# Editing a minibinder against an L7Ae-family protein

The starting design is a 93-residue helical minibinder that rests mainly on its fourth helix, with helix 3 and the connecting loop also touching the target. That target is a ribosomal L7Ae/L30e/S12e/Gadd45 family protein from Bacillota.

Target sequence: MNDSLLPSIGLARKAGKLILGFDAVSTACKNGTAALVLLSEDLSPKSRKEIVRIAQQYEIRWFDAPFQMGDIDRLLHKRAGILAVSDEGFVRMFLKHLPAHEKEDQTI

Starting design: SEMEELEELLERILREAFRAAREARTEEEKRRALDGIERLIREVAEYSEELARELLRILEKFRAWEDIDVELLAYALLRVIRRYERKAREAAQ

The two are predicted to dock like this:
């Protein structure tokens, strides 16, 4: 059976650990509750630039991920191109399906 | 000052956590690294019991995993420590 990203997103939503949309994810980055940010392939360049700036500022890891906003709409009945998860167990699950991402700056 | 001492301690916690994420390979090495990190976290209690409790709760959560992911632990600690430091800077303004 396919161990893909979309089923994992569905499980995170069901567990109450999924954060959807620019405003909610931005707030979660700023207050430290966003453990990982995922961006859809079809997210507008402007929205992508803005959320990446915020994630970088607050040192939250982020990845472009292999999904479309339409996939989220079909899965969750809410169109979204910016997601976050608030639980490290789901971060671990998501990372299995994501390519490596270089972080340009580490403050440690 | 006490604030400077706490900031140095928090930075040491982060350095040790990210060092362990890069270097610890076996579960025994990972658990030993977590023990060292725990000792540093308990020193935080002398400056802020609330912060120490929050960091320790995170550590204990990861220690309960069968296959400990030290890198995820380091990032979880980073988020909490940076949030604390931002709040402390805002309070000083």
């Amino acid at each position: 059976m396919n161990d893909s990203l979309l089923p994992s997103i569905g499980l995170a939503r069901k567990a109450g650990k999924l954060i959807l949309g620019f405003d909610a994810v931005s707030t979660a980055c700023k207050n430290g509750t966003a453990a990982l940010v995922l961006l859809s392939e079809d997210l507008s360049p402007k929205s992508r630039k803005e959320i990446v700036r915020i994630a970088q500022q607050y040192e939250i890891r982020w990845f472009d991920a292999p999904f479309q906003m339409g996939d989220i709409d079909r899965l969750l009945h809410k169109r979204a191109g910016i997601l976050a998860v608030s639980d490290e167990g789901f971060v671990r699950m998501f990372l299995k399906h994501l390519p490596a991402h270089e972080k340009e700056d580490q403050t440690i | 000052s006490e604030m400077e001492e706490l900031e140095e301690l928090l930075e040491r916690i982060l350095r040790e956590a990210f060092r362990a994420a890069r270097e610890a390979r076996t579960e025994e090495e990972k658990r030993r690294a977590l023990d060292g990190i725990e000792r540093l976290i308990r020193e935080v209690a002398e400056y802020s019991e609330e912060l120490a409790r929050e960091l320790l709760r995170i550590l204990e959560k990861f220690r309960a995993w069968e296959d400990i992911d030290v890198e995820l632990l380091a990032y979880a600690l980073l988020r909490v420590i940076r949030r604390y430091e931002r709040k402390a800077r805002e309070a000083a303004q």

Along helix 4, the binder's E71 and Y75 meet target R61, L72 lies against target V91 and R92, and R79 and R82 form salt bridges with target E88 and E59, respectively. R83 and R86 hydrogen-bond to the target's backbone.

All structures and binding effects here are computed, not measured. Each candidate edits the best design so far, called the reference. Residues belong to the binder unless marked as the target's.

## 1. Y75→F and R86→K

Does this pair gain or lose affinity relative to the starting design?

Result: It is predicted to lose affinity, so the start remains the reference.

F75 lies against target R61 as tyrosine does. R86 hydrogen-bonds to the backbone of target K30 and touches target Y58, whereas the shorter lysine only grazes that K30. K61 also loses its salt bridge to target E88. Either edit could be responsible.

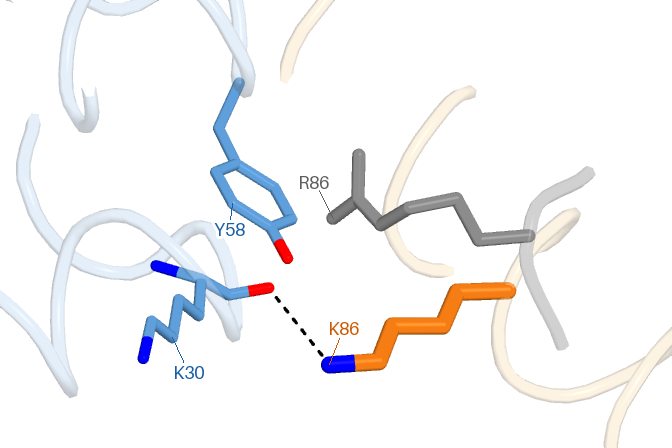
R86→K near target K30 and Y58, with the old side chain gray, the new one orange and target residues blue. Only one of the repeated predictions is pictured each time, with dashes for its possible hydrogen bonds; the text goes by what most predictions agree on, which may be fewer bonds.

## 2. I58→M and L72→H

Are these edits positive, negative or neutral for affinity?

Result: Positive, by prediction. This candidate becomes the reference.

M58 reaches target E88, where isoleucine has no steady contact. H72 keeps leucine's packing against target V91 and R92 and adds a hydrogen bond to target E88, while L78 now meets target E59. These gains appear to outweigh the loss of K61's salt bridge and D67's bonds to target R92, though neither edit can take sole credit.

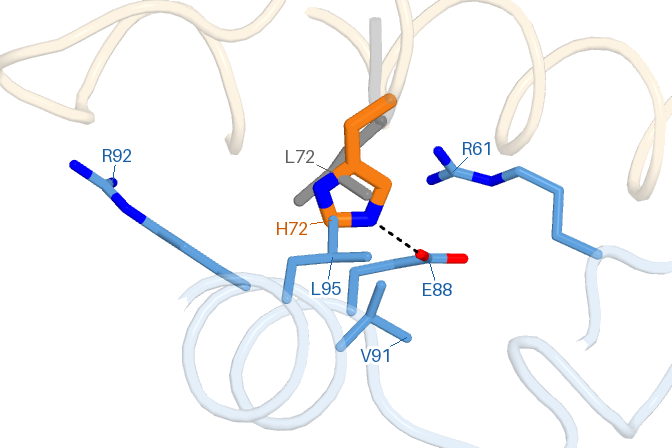
L72→H among target R61, E88, V91, R92 and L95.

## 3. R79→V

True or false: would R79→V outperform the reference?

Result: False. It is predicted to bind far more weakly and is dropped.

R79 pairs with target E88, hydrogen-bonds to the backbone of target G32 and packs against target A35 and I60. With valine, no reliable binding arrangement emerges, plausibly because it lacks both reach and polar groups.

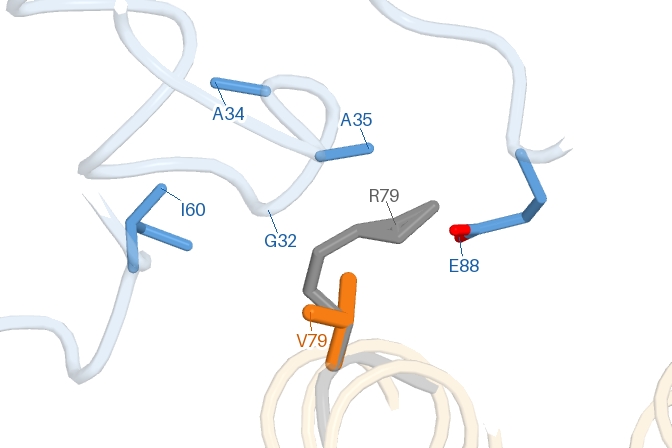
R79→V overlaid on the earlier pose, near target G32, A35, I60 and E88.

## 4. Y75→L

What does Y75→L do to binding?

Result: Predicted binding becomes much weaker, and the reference stands.

Tyrosine lies against target R61, while the leucine candidate cannot be placed with confidence. A flat aromatic face suits arginine's charged group, so hydrophobicity alone may be insufficient here.

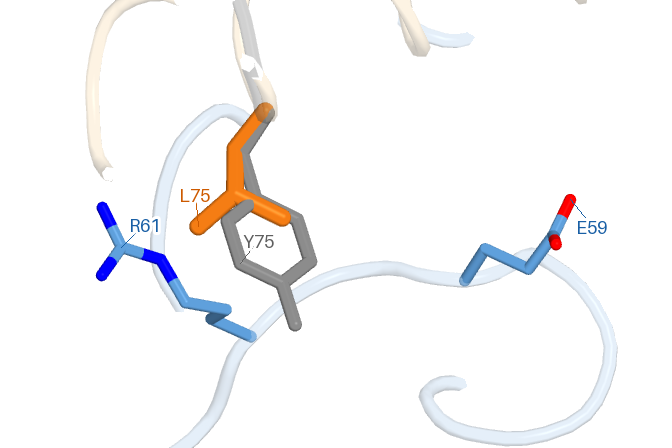
Y75→L overlaid on the earlier pose, beside target E59 and R61.

## 5. F62→R and R86→M

Would this candidate bind more weakly or more strongly than the reference?

Result: Far more weakly, the prediction says. Neither edit is kept.

In the reference, F62 only brushes target E88, while R86 engages target K30 and Y58. The candidate has no dependable pose. Methionine cannot supply arginine's hydrogen bond, but its effect cannot be separated from that of R62.

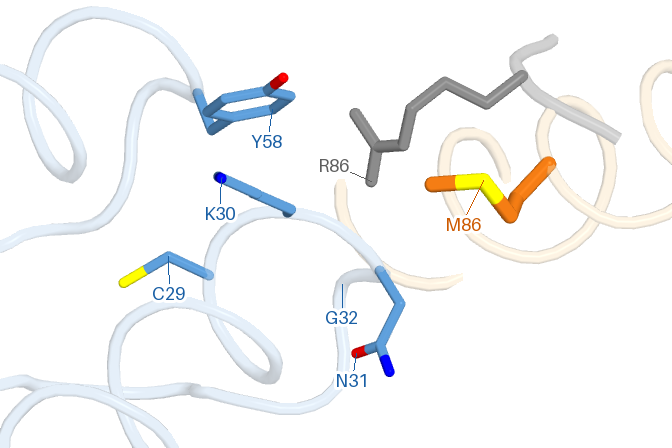
R86→M near target K30, N31 and Y58.

## 6. D67→M and R83→M

Do these two methionines gain or lose affinity?

Result: They lose a great deal of predicted affinity and are discarded.

D67 only skims target R92, and R83 lightly touches target N31, G32 and T33. Yet replacing both leaves the binder's placement uncertain. Such faint contacts do not explain so large a loss.

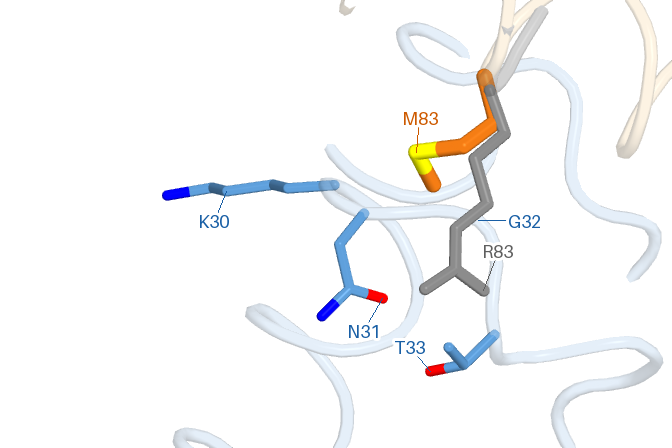
R83→M overlaid on the earlier pose, near target N31, G32 and T33.

## 7. L78→F

How does L78→F rate for affinity: positive, negative or neutral?

Result: Most likely neutral, as modelled. The reference keeps leucine.

Both side chains touch target E59. Phenylalanine also reaches I108 at the target's C-terminus, but that extra packing brings no evident benefit.

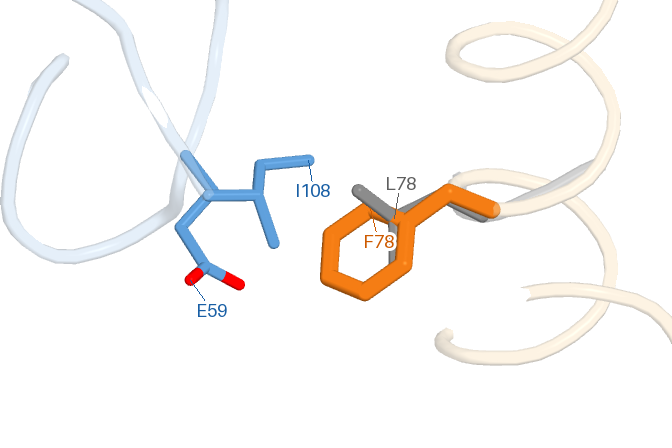
L78→F beside target E59 and I108.

## 8. R79→W

True or false: would R79→W beat the reference?

Result: False. Its computed binding falls far short, so arginine stays.

The tryptophan candidate finds no convincing fit. Its rigid, neutral ring cannot reproduce the salt bridge to target E88 and may sit poorly beside target G32 and A35. Bulk seems no substitute for arginine's chemistry.

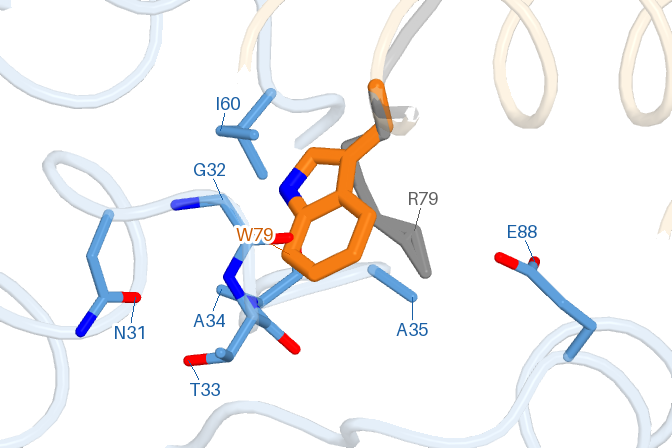
R79→W overlaid on the earlier pose, among target G32, A35, I60 and E88.

## 9. Y75→W

What consequence does Y75→W have for binding?

Result: Predicted binding becomes stronger, and W75 joins the reference.

Tryptophan retains tyrosine's contact with target R61 and extends to target Q106 and I108. Its broader ring probably offers more packing surface while preserving the aromatic face that leucine lacks.

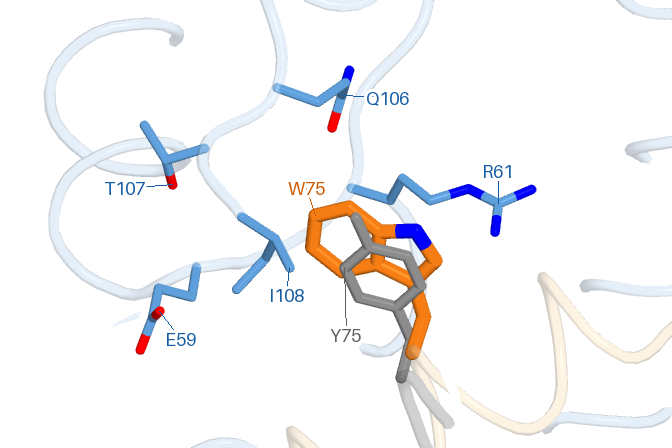
Y75→W with target E59, R61, Q106 and I108.

## 10. R79→Q

Would R79→Q make binding weaker or stronger?

Result: Weaker, according to the prediction. The edit is set aside.

Glutamine still touches target A35 and hydrogen-bonds to the backbone of target G32, even adding a bond to target A34. The salt bridge to target E88 disappears, however, suggesting that hydrogen bonding does only part of arginine's job.

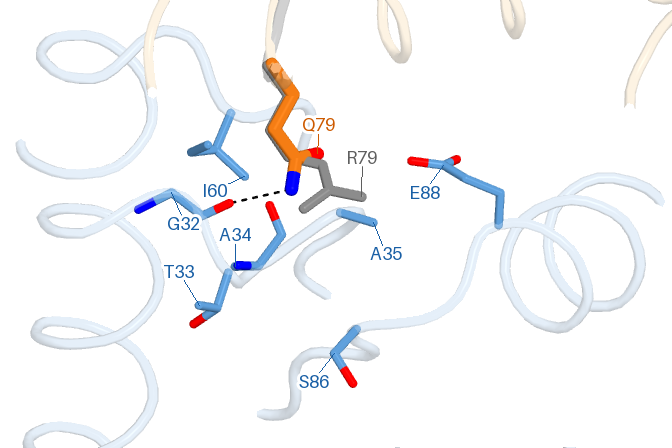
R79→Q near target G32, A34, A35 and E88.

## 11. L78→R

Does L78→R lose or gain affinity against the reference?

Result: It gains predicted affinity and is carried forward.

Leucine here touches target E59 and I108. Arginine gives up the latter but forms a salt bridge with the glutamate. E71 also gains packing against target R61, and W75 against target I60. Since phenylalanine makes little difference here, complementary charge is the likely advantage.

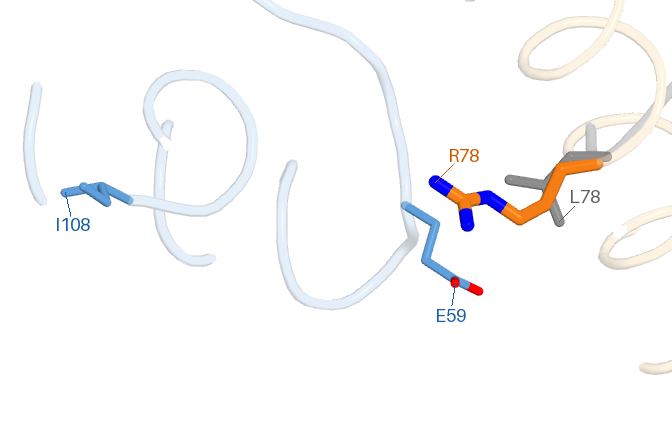
L78→R beside target E59 and I108.

## 12. H72→K

Is H72→K positive, negative or neutral for affinity?

Result: Strongly negative in the prediction, so histidine remains.

H72 hydrogen-bonds to target E88 while nestling against target V91, R92 and L95. Lysine yields no trustworthy pose. Although it could pair with the glutamate, its charge may be unwelcome beside an arginine and hydrophobic side chains.

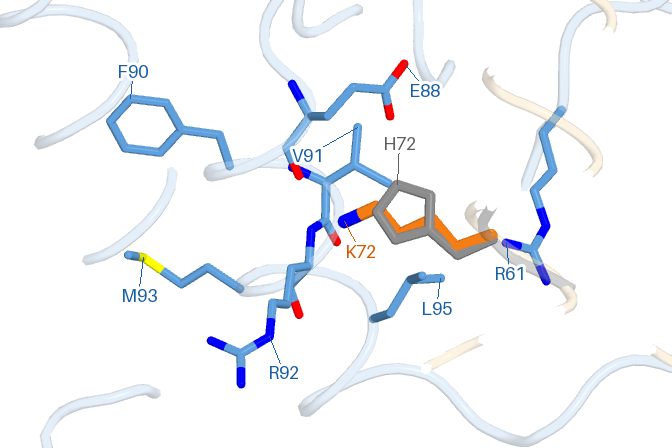
H72→K overlaid on the earlier pose, among target E88, V91, R92 and L95.

## 13. R83→H and R86→Y

True or false: would this pair outperform the reference?

Result: False. It is expected to bind more weakly and is not kept.

Position 83 shifts its hydrogen bond from the backbone of target G32 to that of target N31. Y86 still touches that asparagine but loses arginine's bonds to the backbone of target K30 and N31. Farther away, E71 lets go of target R61, and W75 of target I60. Either edit may contribute.

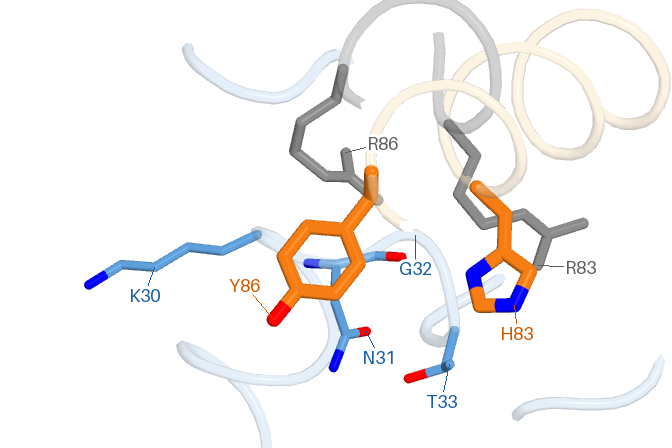
R83→H and R86→Y near target K30, N31, G32 and T33.

## 14. R82→L

How does R82→L affect binding?

Result: Computed binding weakens, leaving the reference unchanged.

Leucine preserves packing against target E59 but forfeits the salt bridge. Again E71 loses target R61 and W75 loses target I60, so the charge pair may help seat neighbouring parts of the helix.

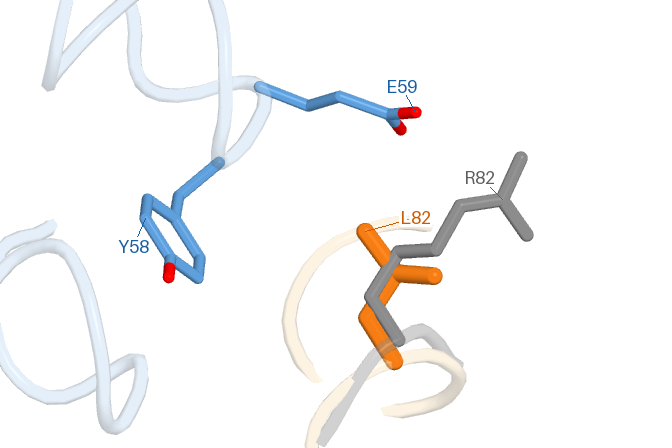
R82→L beside target Y58 and E59.

## 15. F18→Q and W75→Q

Would these glutamines give weaker or stronger binding?

Result: Much weaker, as predicted binding goes. Both are dropped.

W75 covers target E59, I60 and R61, while F18 in helix 1 has no steady target contact. The candidate cannot be reliably positioned. Losing the ring at 75 is a plausible cause, but Q18 could also disturb the binder's fold.

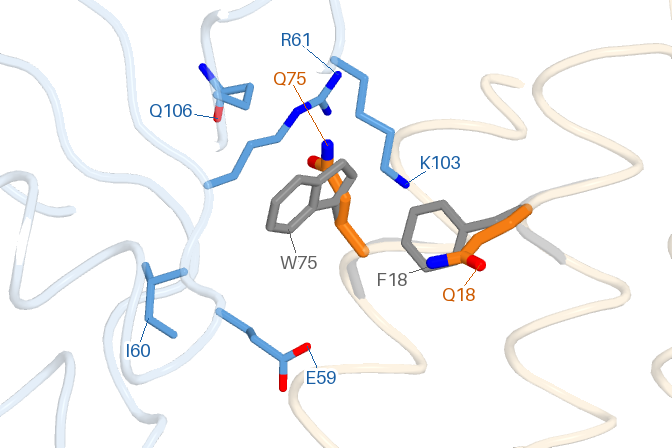
W75→Q and F18→Q overlaid on the earlier pose, with target E59, I60 and R61.

## 16. E66→Q and E71→Q

Does neutralising these glutamates gain or lose affinity?

Result: Neither. Predicted affinity is about the same, and the reference holds.

Q71 replaces the salt bridge to target R61 with a hydrogen bond and keeps the packing. In the loop, position 66 goes from grazing target R92 to making a backbone hydrogen bond with it. The edits may each be harmless, or may offset one another.

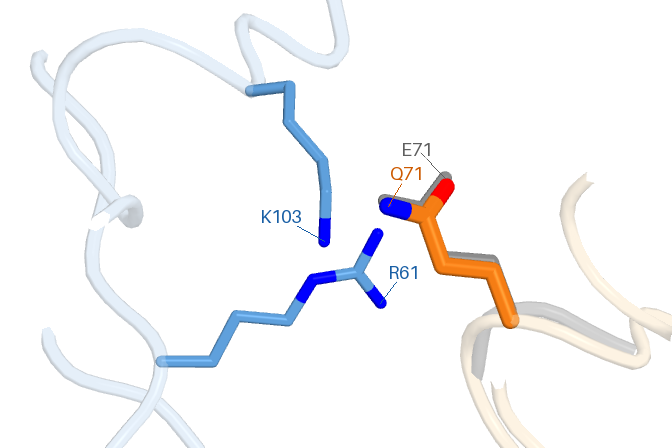
E71→Q near target R61 and K103.

## 17. K61→Q

Does K61→Q count as positive, negative or neutral?

Result: Roughly neutral for predicted affinity. It is not adopted.

K61 only brushes target E88, and glutamine is similarly peripheral, skimming target E88 and G89. M58's packing on target E88 and R83's hydrogen bond to target G32 vanish without a clear cost.

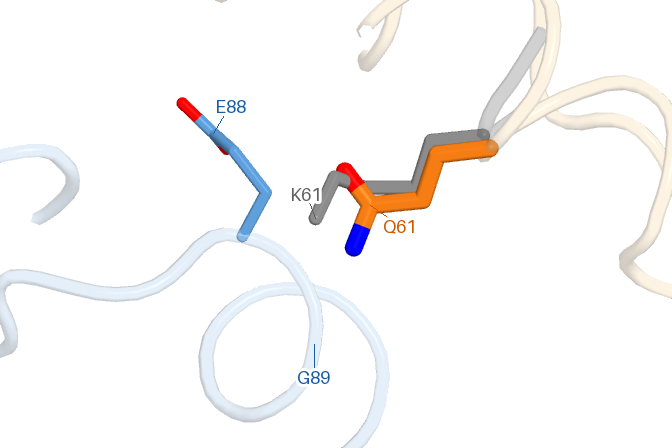
K61→Q beside target E88 and G89.

## The final design

Candidate 11 is the overall best, carrying I58→M, L72→H, Y75→W and L78→R. It is predicted to bind far better than the start, with a confidently modelled interface.

Final sequence: SEMEELEELLERILREAFRAAREARTEEEKRRALDGIERLIREVAEYSEELARELLRMLEKFRAWEDIDVEHLAWALRRVIRRYERKAREAAQ

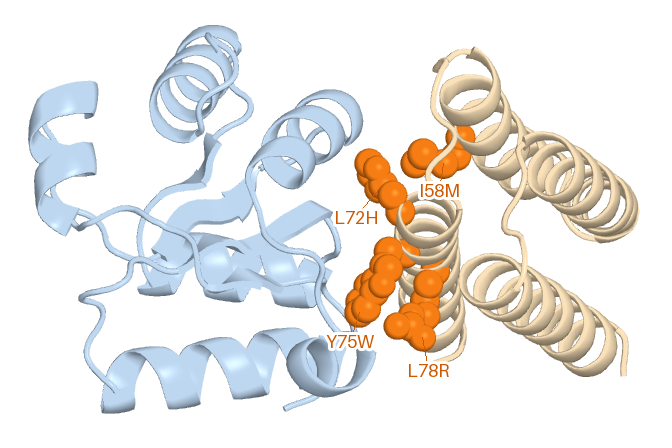
The final complex, with the target pale blue, the binder pale orange and side chains that differ from the start as orange spheres.

## What this target wants

The predictions favor an interface carried by helix 4. Arginine suits position 79, where it reaches both target E88 and the backbone of target G32, and positions 78 and 82, which pair with target E59. Position 75 prefers a broad aromatic ring against target R61, with tryptophan the best tried. Histidine at 72 combines packing with a hydrogen bond to target E88, though its gain is seen only alongside M58. Arginines at 83 and 86 appear worth keeping for their bonds to the target's backbone, on evidence from paired edits.

Glutamine appears tolerated at 61, and at 66 and 71 together. The predictions argue against lysine at 72, giving up the ring at 75, and removing the positive charge at 79 or 82, above all by putting a hydrophobic side chain at 79.